The target is a DUF7344 domain-containing protein from Halomicroarcula.

Target sequence: MPGTSTTQLALTAFDLFQDEQRIRVLELLLEAESPFYCRELILQFQEQASEPAPSEADLLADFHHVHLPIFDEAGVIDYEREQLCVTQINEEKLDALLEATRIVVNSLTEE

Starting minibinder sequence: SRRAALLSILQEVEGMSEEEASEVIKKRVGEYKKALGLSDEEEKRLIRDARQAQRALLKYAELSQ

Backbone model:
Amino acid sequence: MPGTSTTQLALTAFDLFQDEQRIRVLELLLEAESPFYCRELILQFQEQASEPAPSEADLLADFHHVHLPIFDEAGVIDYEREQLCVTQINEEKLDALLEATRIVVNSLTEE
Amino acid sequence: SRRAALLSILQEVEGMSEEEASEVIKKRVGEYKKALGLSDEEEKRLIRDARQAQRALLKYAELSQ
Repeated sequence: MPGTSTTQLALTAFDLFQDEQRIRVLELLLEAESPFYCRELILQFQEQASEPAPSEADLLADFHHVHLPIFDEAGVIDYEREQLCVTQINEEKLDALLEATRIVVNSLTEE
Repeated sequence: SRRAALLSILQEVEGMSEEEASEVIKKRVGEYKKALGLSDEEEKRLIRDARQAQRALLKYAELSQ
């Protein structure tokens, strides 16, 4: 059914739009080269964060259990949960989602 | 708010062709203009943003087929 498939894609994209941390992770993936460990991404995130940055343990909980699984389900990455490793990045899907994300986010800043 | 309007419009037009979505976007933004008191410039910007975001989401959906 078109509605079911369309709804699943919409929920994934709209989940992305509602979390600024997840948007920041998506931007980091644009510059990353697979394969890499989840911890490597967390360290890059902390390096770019404003003070105070969340702890590595807190970020691991969010990245491993929420952000990376969402990006995997969206087809943006291949995430090997047992190895905590991103093995592939689909740059075309990443670019398309990020383009939509930036438009939605920028709509807020112009109020 | 404009974000809420934009997200609502994008959800409504999901899966539509660009042509179908463009007409729905114009209609819905016109309704939001009245409800939110948008200026003509804000209306044009919201239409542009909705169209561009919908096109990007269509590209994403096409790549996922």

All structures and binding outcomes here were computed, not measured.

The first design put E14->V + D49->K into the template (the best binder so far, initially the starting sequence). Binder E14 had touched target A10, and D49 target I103. The pair appeared neutral for predicted binding. The valine also reached target T7 and the lysine target S107, but binder R45 lost its salt bridge to target E110, perhaps cancelling any gain.

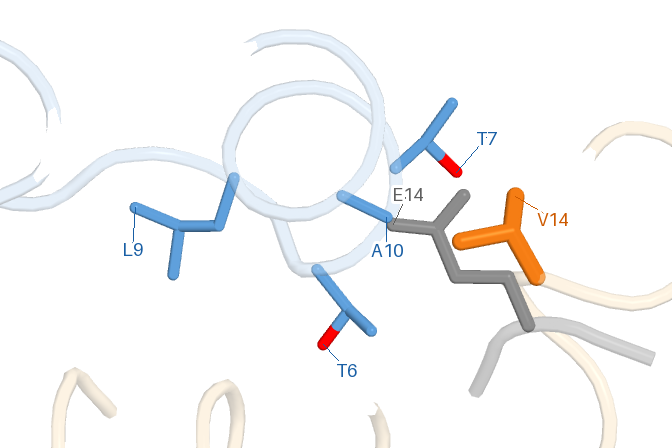
E14->V near target T7 and A10, with the old side chain gray, the new one orange and target residues blue. The close-ups each come from a single predicted structure, whose polar contacts are dashed; the description keeps to bonds found in a majority of the models.

In Y60->F + S64->N, the original tyrosine had packed against target L9, A74, K93 and L97 and hydrogen-bonded to the A74 backbone, while S64 grazed A74 and K93. The prediction: a worse binder. F60 traded target A74 for V76 and A96, and N64 hydrogen-bonded to K93. Either mutation could have been responsible.

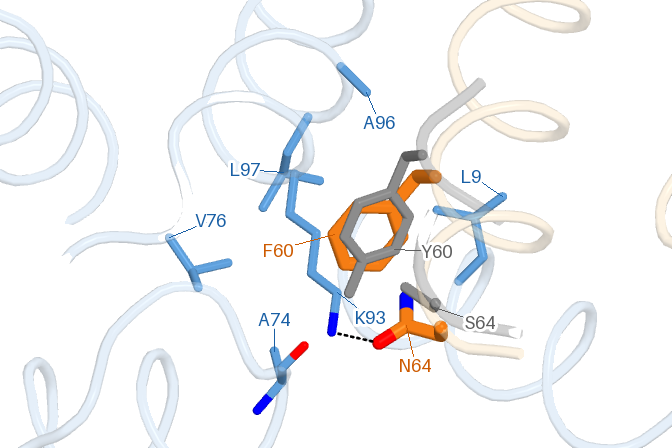
Y60->F + S64->N with target L9, A74, V76 and K93.

Y60->W changed only that tyrosine, in the third helix. It likely made the binder far looser than the template. No reliable pose emerged, suggesting that the indole was too bulky for the space between target L9 and L97.

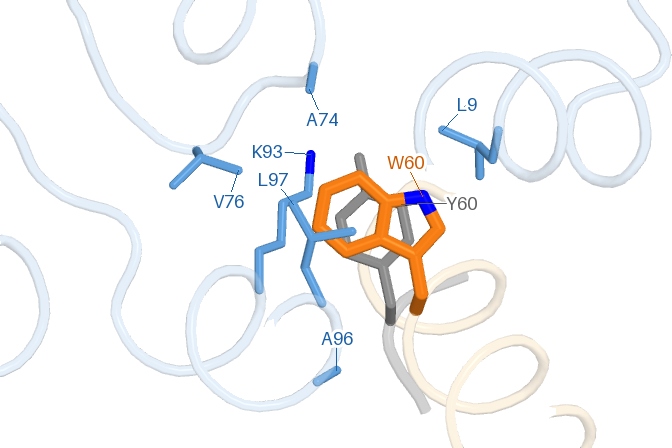
Y60->W with target L9, A74, K93 and L97.

E14->R + A53->G altered a loop residue touching target A10 and a helical one touching target I103. Judged against the template, it conferred greatly diminished predicted binding. The binder could not be placed confidently. Glycine may have removed packing and weakened the helix, though the charge reversal could also have mattered.

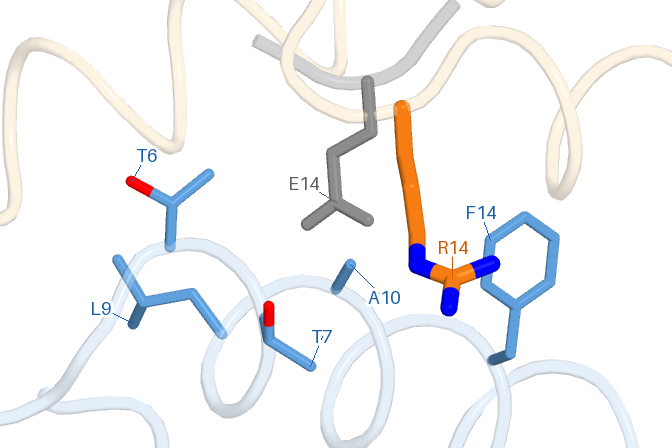
E14->R with target T7, A10 and F14.

Q11->H + Y60->W combined the tryptophan with a change to the glutamine lying against target F14. The modelled effect on binding was unfavorable. The pose was again uncertain, and the tryptophan alone could account for the loss.

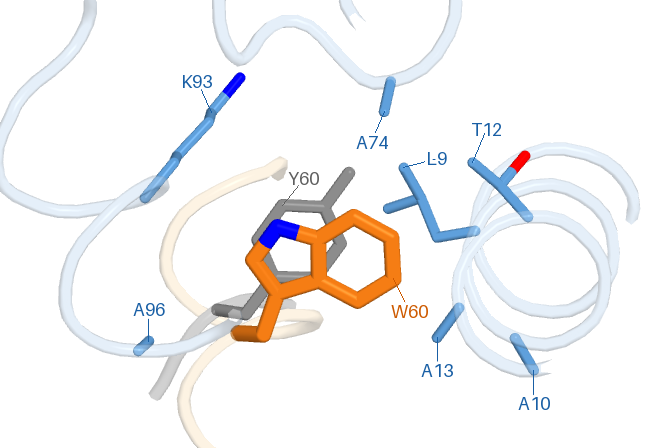
Y60->W with target L9, A13, A74 and K93.

Q11->M + Y60->D revisited the same contacts, at target F14 and around target L9 and L97. The complex was predicted to hold together far less tightly than the template's, and had no dependable pose. Aspartate probably suited the largely nonpolar site poorly, though the methionine's share was unknown.

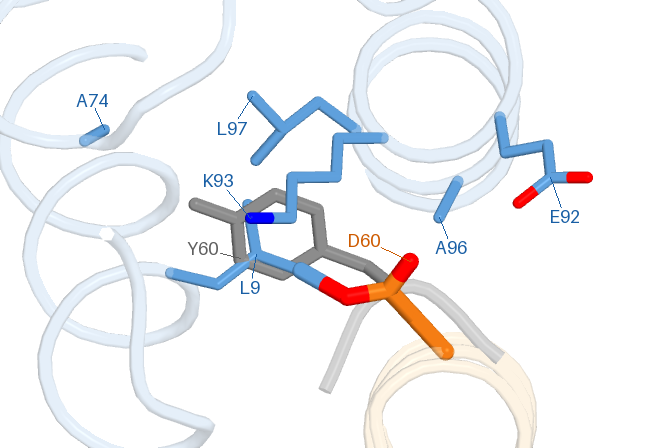
Y60->D with target L9, A74, K93 and L97.

R2->I + Y60->K replaced the tyrosine along with an arginine that touched target E111 and formed a backbone hydrogen bond with it. In the models, this appeared to compromise binding severely, leaving no trustworthy pose. Lysine lacks a ring and would bring positive charge near target K93, a plausible but unisolated cause.

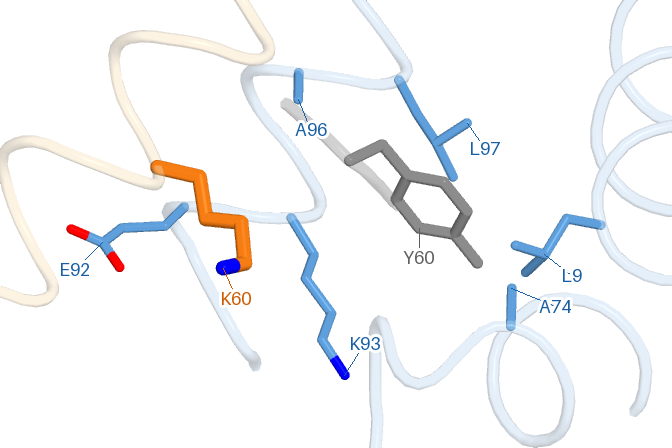
Y60->K overlaid on the template's pose, with target L9, K93 and L97.

R45->L + D49->S changed the residues that formed a salt bridge with target E110 and packed against target I103. The prediction: essentially no change in binding. L45 had no lasting contact and S49 only brushed target I103 and S107, so the salt bridge seemed dispensable.

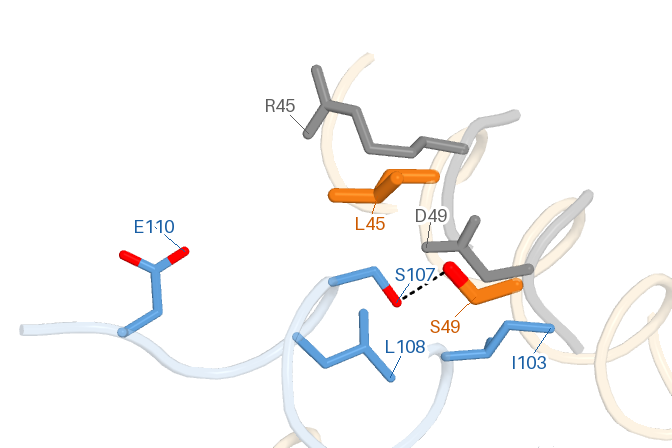
R45->L + D49->S with target I103, S107 and E110.

A61->P replaced an alanine that made only faint contact with target L9. It likely produced a far looser binder, and its placement was unresolved. Proline cannot donate a backbone hydrogen bond and probably distorted the helix right beside binder Y60.

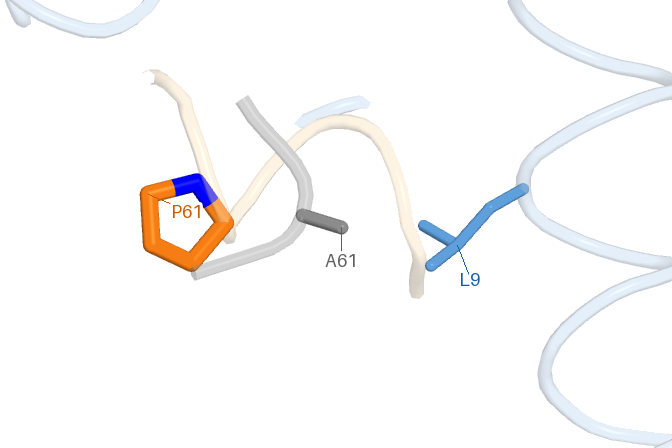
A61->P overlaid on the template's pose, with target L9.

R45->K + L63->Y changed the partner of target E110 and a leucine resting on target E92 and K93. Against the template, it conferred diminished predicted binding. K45 kept the salt bridge and Y63 kept the leucine's neighbours, while binder K59 left target A96 for a salt bridge with E99. The larger ring may have disturbed local packing.

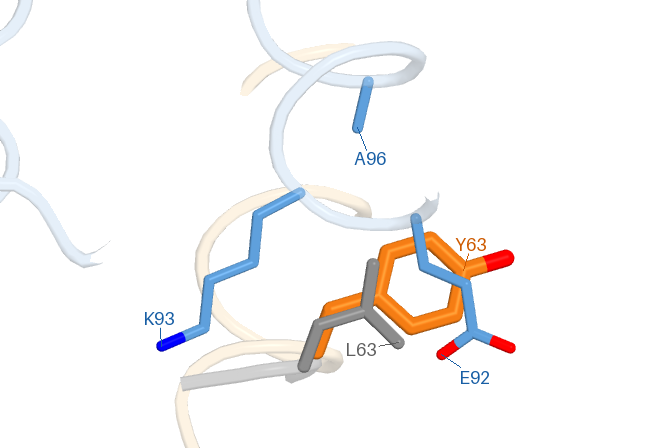
L63->Y with target E92, K93 and A96.

A53->I + L63->F enlarged that leucine and the alanine facing target I103. The computed effect was unfavorable. I53 also reached target V104, but the pose shifted, and binder L6, Q11 and E14 lost target V104, F14 and A10 respectively. The added bulk may have pushed the first helix away.

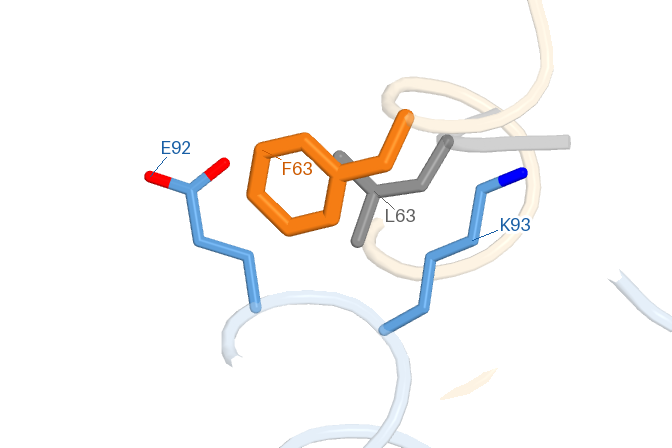
L63->F with target E92 and K93.

L7->I + L36->S altered a first-helix leucine packed against target F14, F17 and V104, and a second-helix leucine with no persistent target contact. The complex was predicted to be tighter, and this design became the template. I7 kept target F17 and V104 but left F14, S36 stayed off the interface, and binder D49 gained a hydrogen bond to target S107. Isoleucine may have fitted the nonpolar patch better, although neither mutation was tested alone.

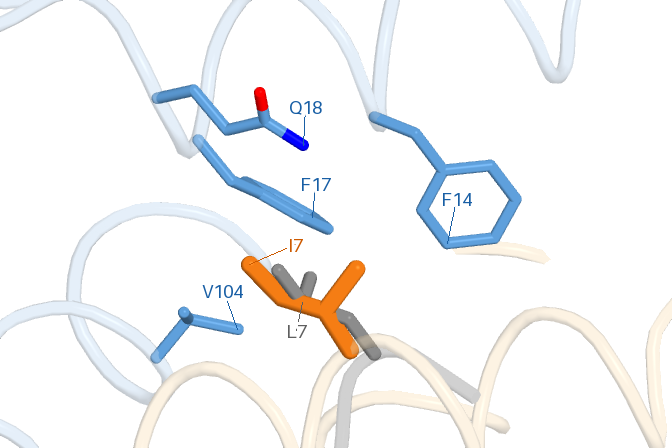
L7->I with target F14, F17 and V104.

S1->N + I7->H changed that isoleucine and a terminal serine that skimmed target E111. The pair appeared to compromise predicted binding. N1 made no stable contact, and H7 touched target F14 in place of F17 and V104. The more polar ring probably suited this hydrophobic patch less well.

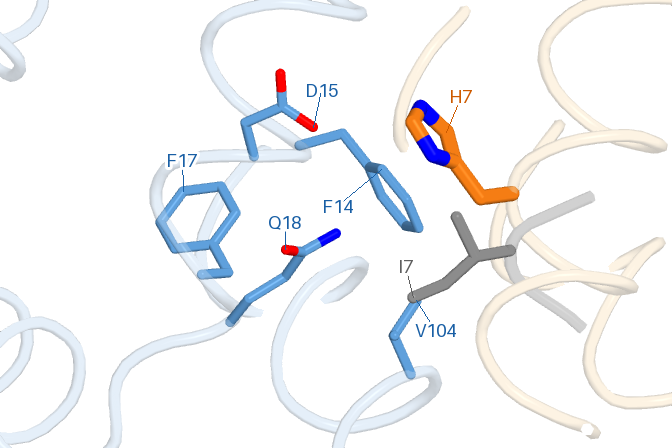
I7->H with target F14, F17 and V104.

In R3->K + K59->W, the arginine had hydrogen-bonded to the backbone of target F17 and touched L108, while the lysine lay against target A96. The prediction: a far worse binder. K3 touched target Q18 and L108 without the hydrogen bond, and W59 touched target D95 and A96. Losing the guanidinium group or adding a bulky ring could each have been costly.

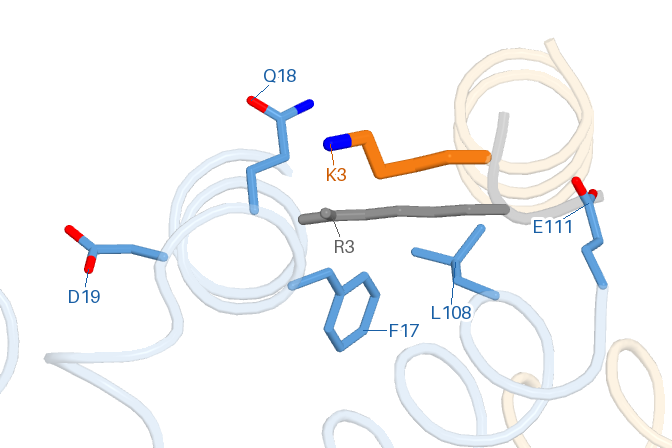
R3->K with target F17, Q18 and L108.

S1->N + L10->N paired the same terminal change with replacement of a leucine resting on target F14. It likely made the binder far looser. Neither asparagine held a target contact. Since position 1 had contributed so little contact, losing the leucine's hydrophobic packing seemed the likelier cause.

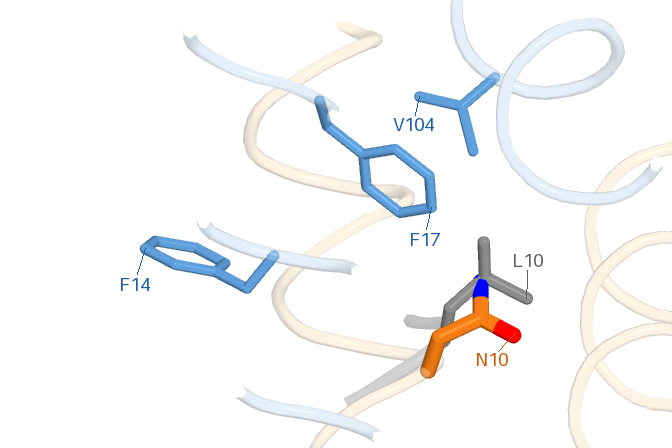
L10->N with target F14, F17 and V104.

Y60->F was next tried alone. In this template the tyrosine touched target L9, K93 and L97, with no hydrogen bond to A74. The mutation conferred improved predicted binding and was carried forward. F60 kept those contacts and added target V76, suggesting that a plain ring fitted better once the hydroxyl had lost its partner. The earlier decline with this mutation may have reflected S64->N or the different template.

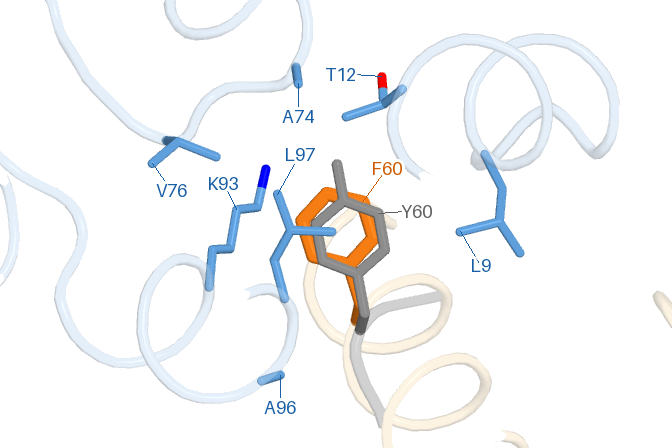
Y60->F with target L9, V76, K93 and L97.

R2->F + R45->V replaced two arginines that now both lay against target L108, with R2 also touching T109. The modelled effect was favorable, and the design became the template. Both new residues packed against target L108, joined by binder L46, while binder I7 gained target Q18 and binder L57 lost target F14. Nonpolar side chains probably covered the target leucine better, though their separate contributions were unknown.

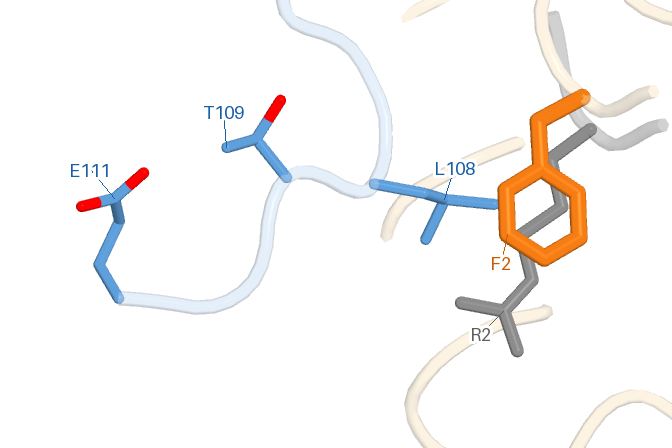
R2->F with target L108, T109 and E111.

L6->F enlarged a leucine in contact with target V104. The complex was predicted to be about as tight as the template's, so the template stayed. F6 added target I103 and S107, but binder I7 exchanged target V104 for F14, so packing may simply have been redistributed.

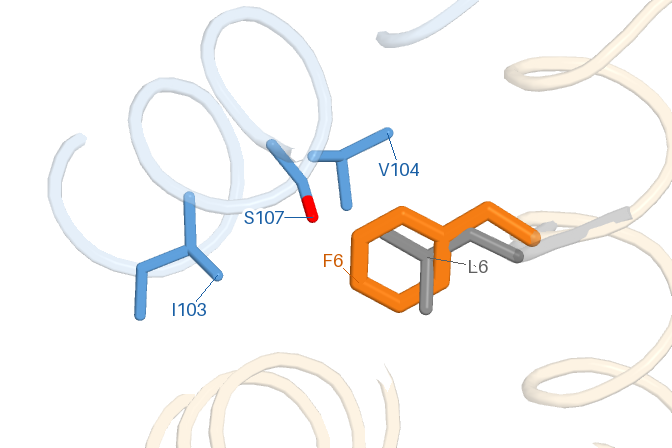
L6->F with target I103, V104 and S107.

The best design carried R2->F + L7->I + L36->S + R45->V + Y60->F, and had a confidently modelled interface and far better predicted binding than the start.

Final sequence: SFRAALISILQEVEGMSEEEASEVIKKRVGEYKKASGLSDEEEKVLIRDARQAQRALLKFAELSQ

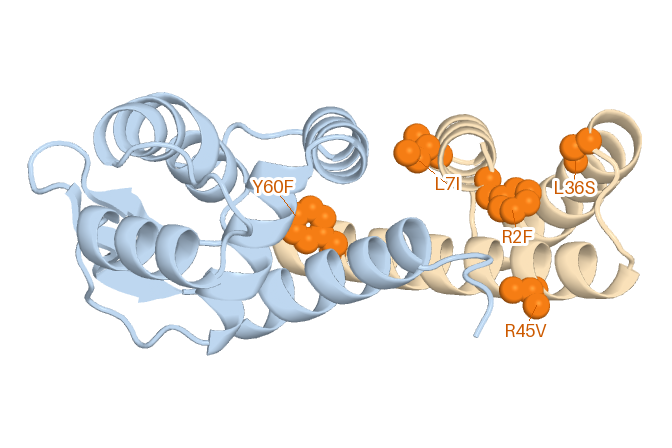
The final complex, with the target pale blue, the binder pale orange and side chains differing from the start as orange spheres.

Overall, the predictions favored mostly nonpolar contacts from the binder's first and third helices. Binder position 60 did best with phenylalanine against target L9, V76, K93 and L97, with tyrosine also workable; designs with tryptophan or a charged residue there fared poorly. The target's F14, F17 and V104 patch favored hydrophobic residues at binder positions 6, 7 and 10, and target L108 favored the F2 and V45 pair. Binder R3 seemed worth keeping, as it ended up hydrogen-bonded to the target F17 backbone and salt-bridged to E20, whereas the salt bridge to target E110 appeared expendable.

The models argued against proline at binder position 61 and, less certainly because the mutations came in pairs, against polar residues at 7 and 10, replacing A53, and aromatic rings at 59 or 63.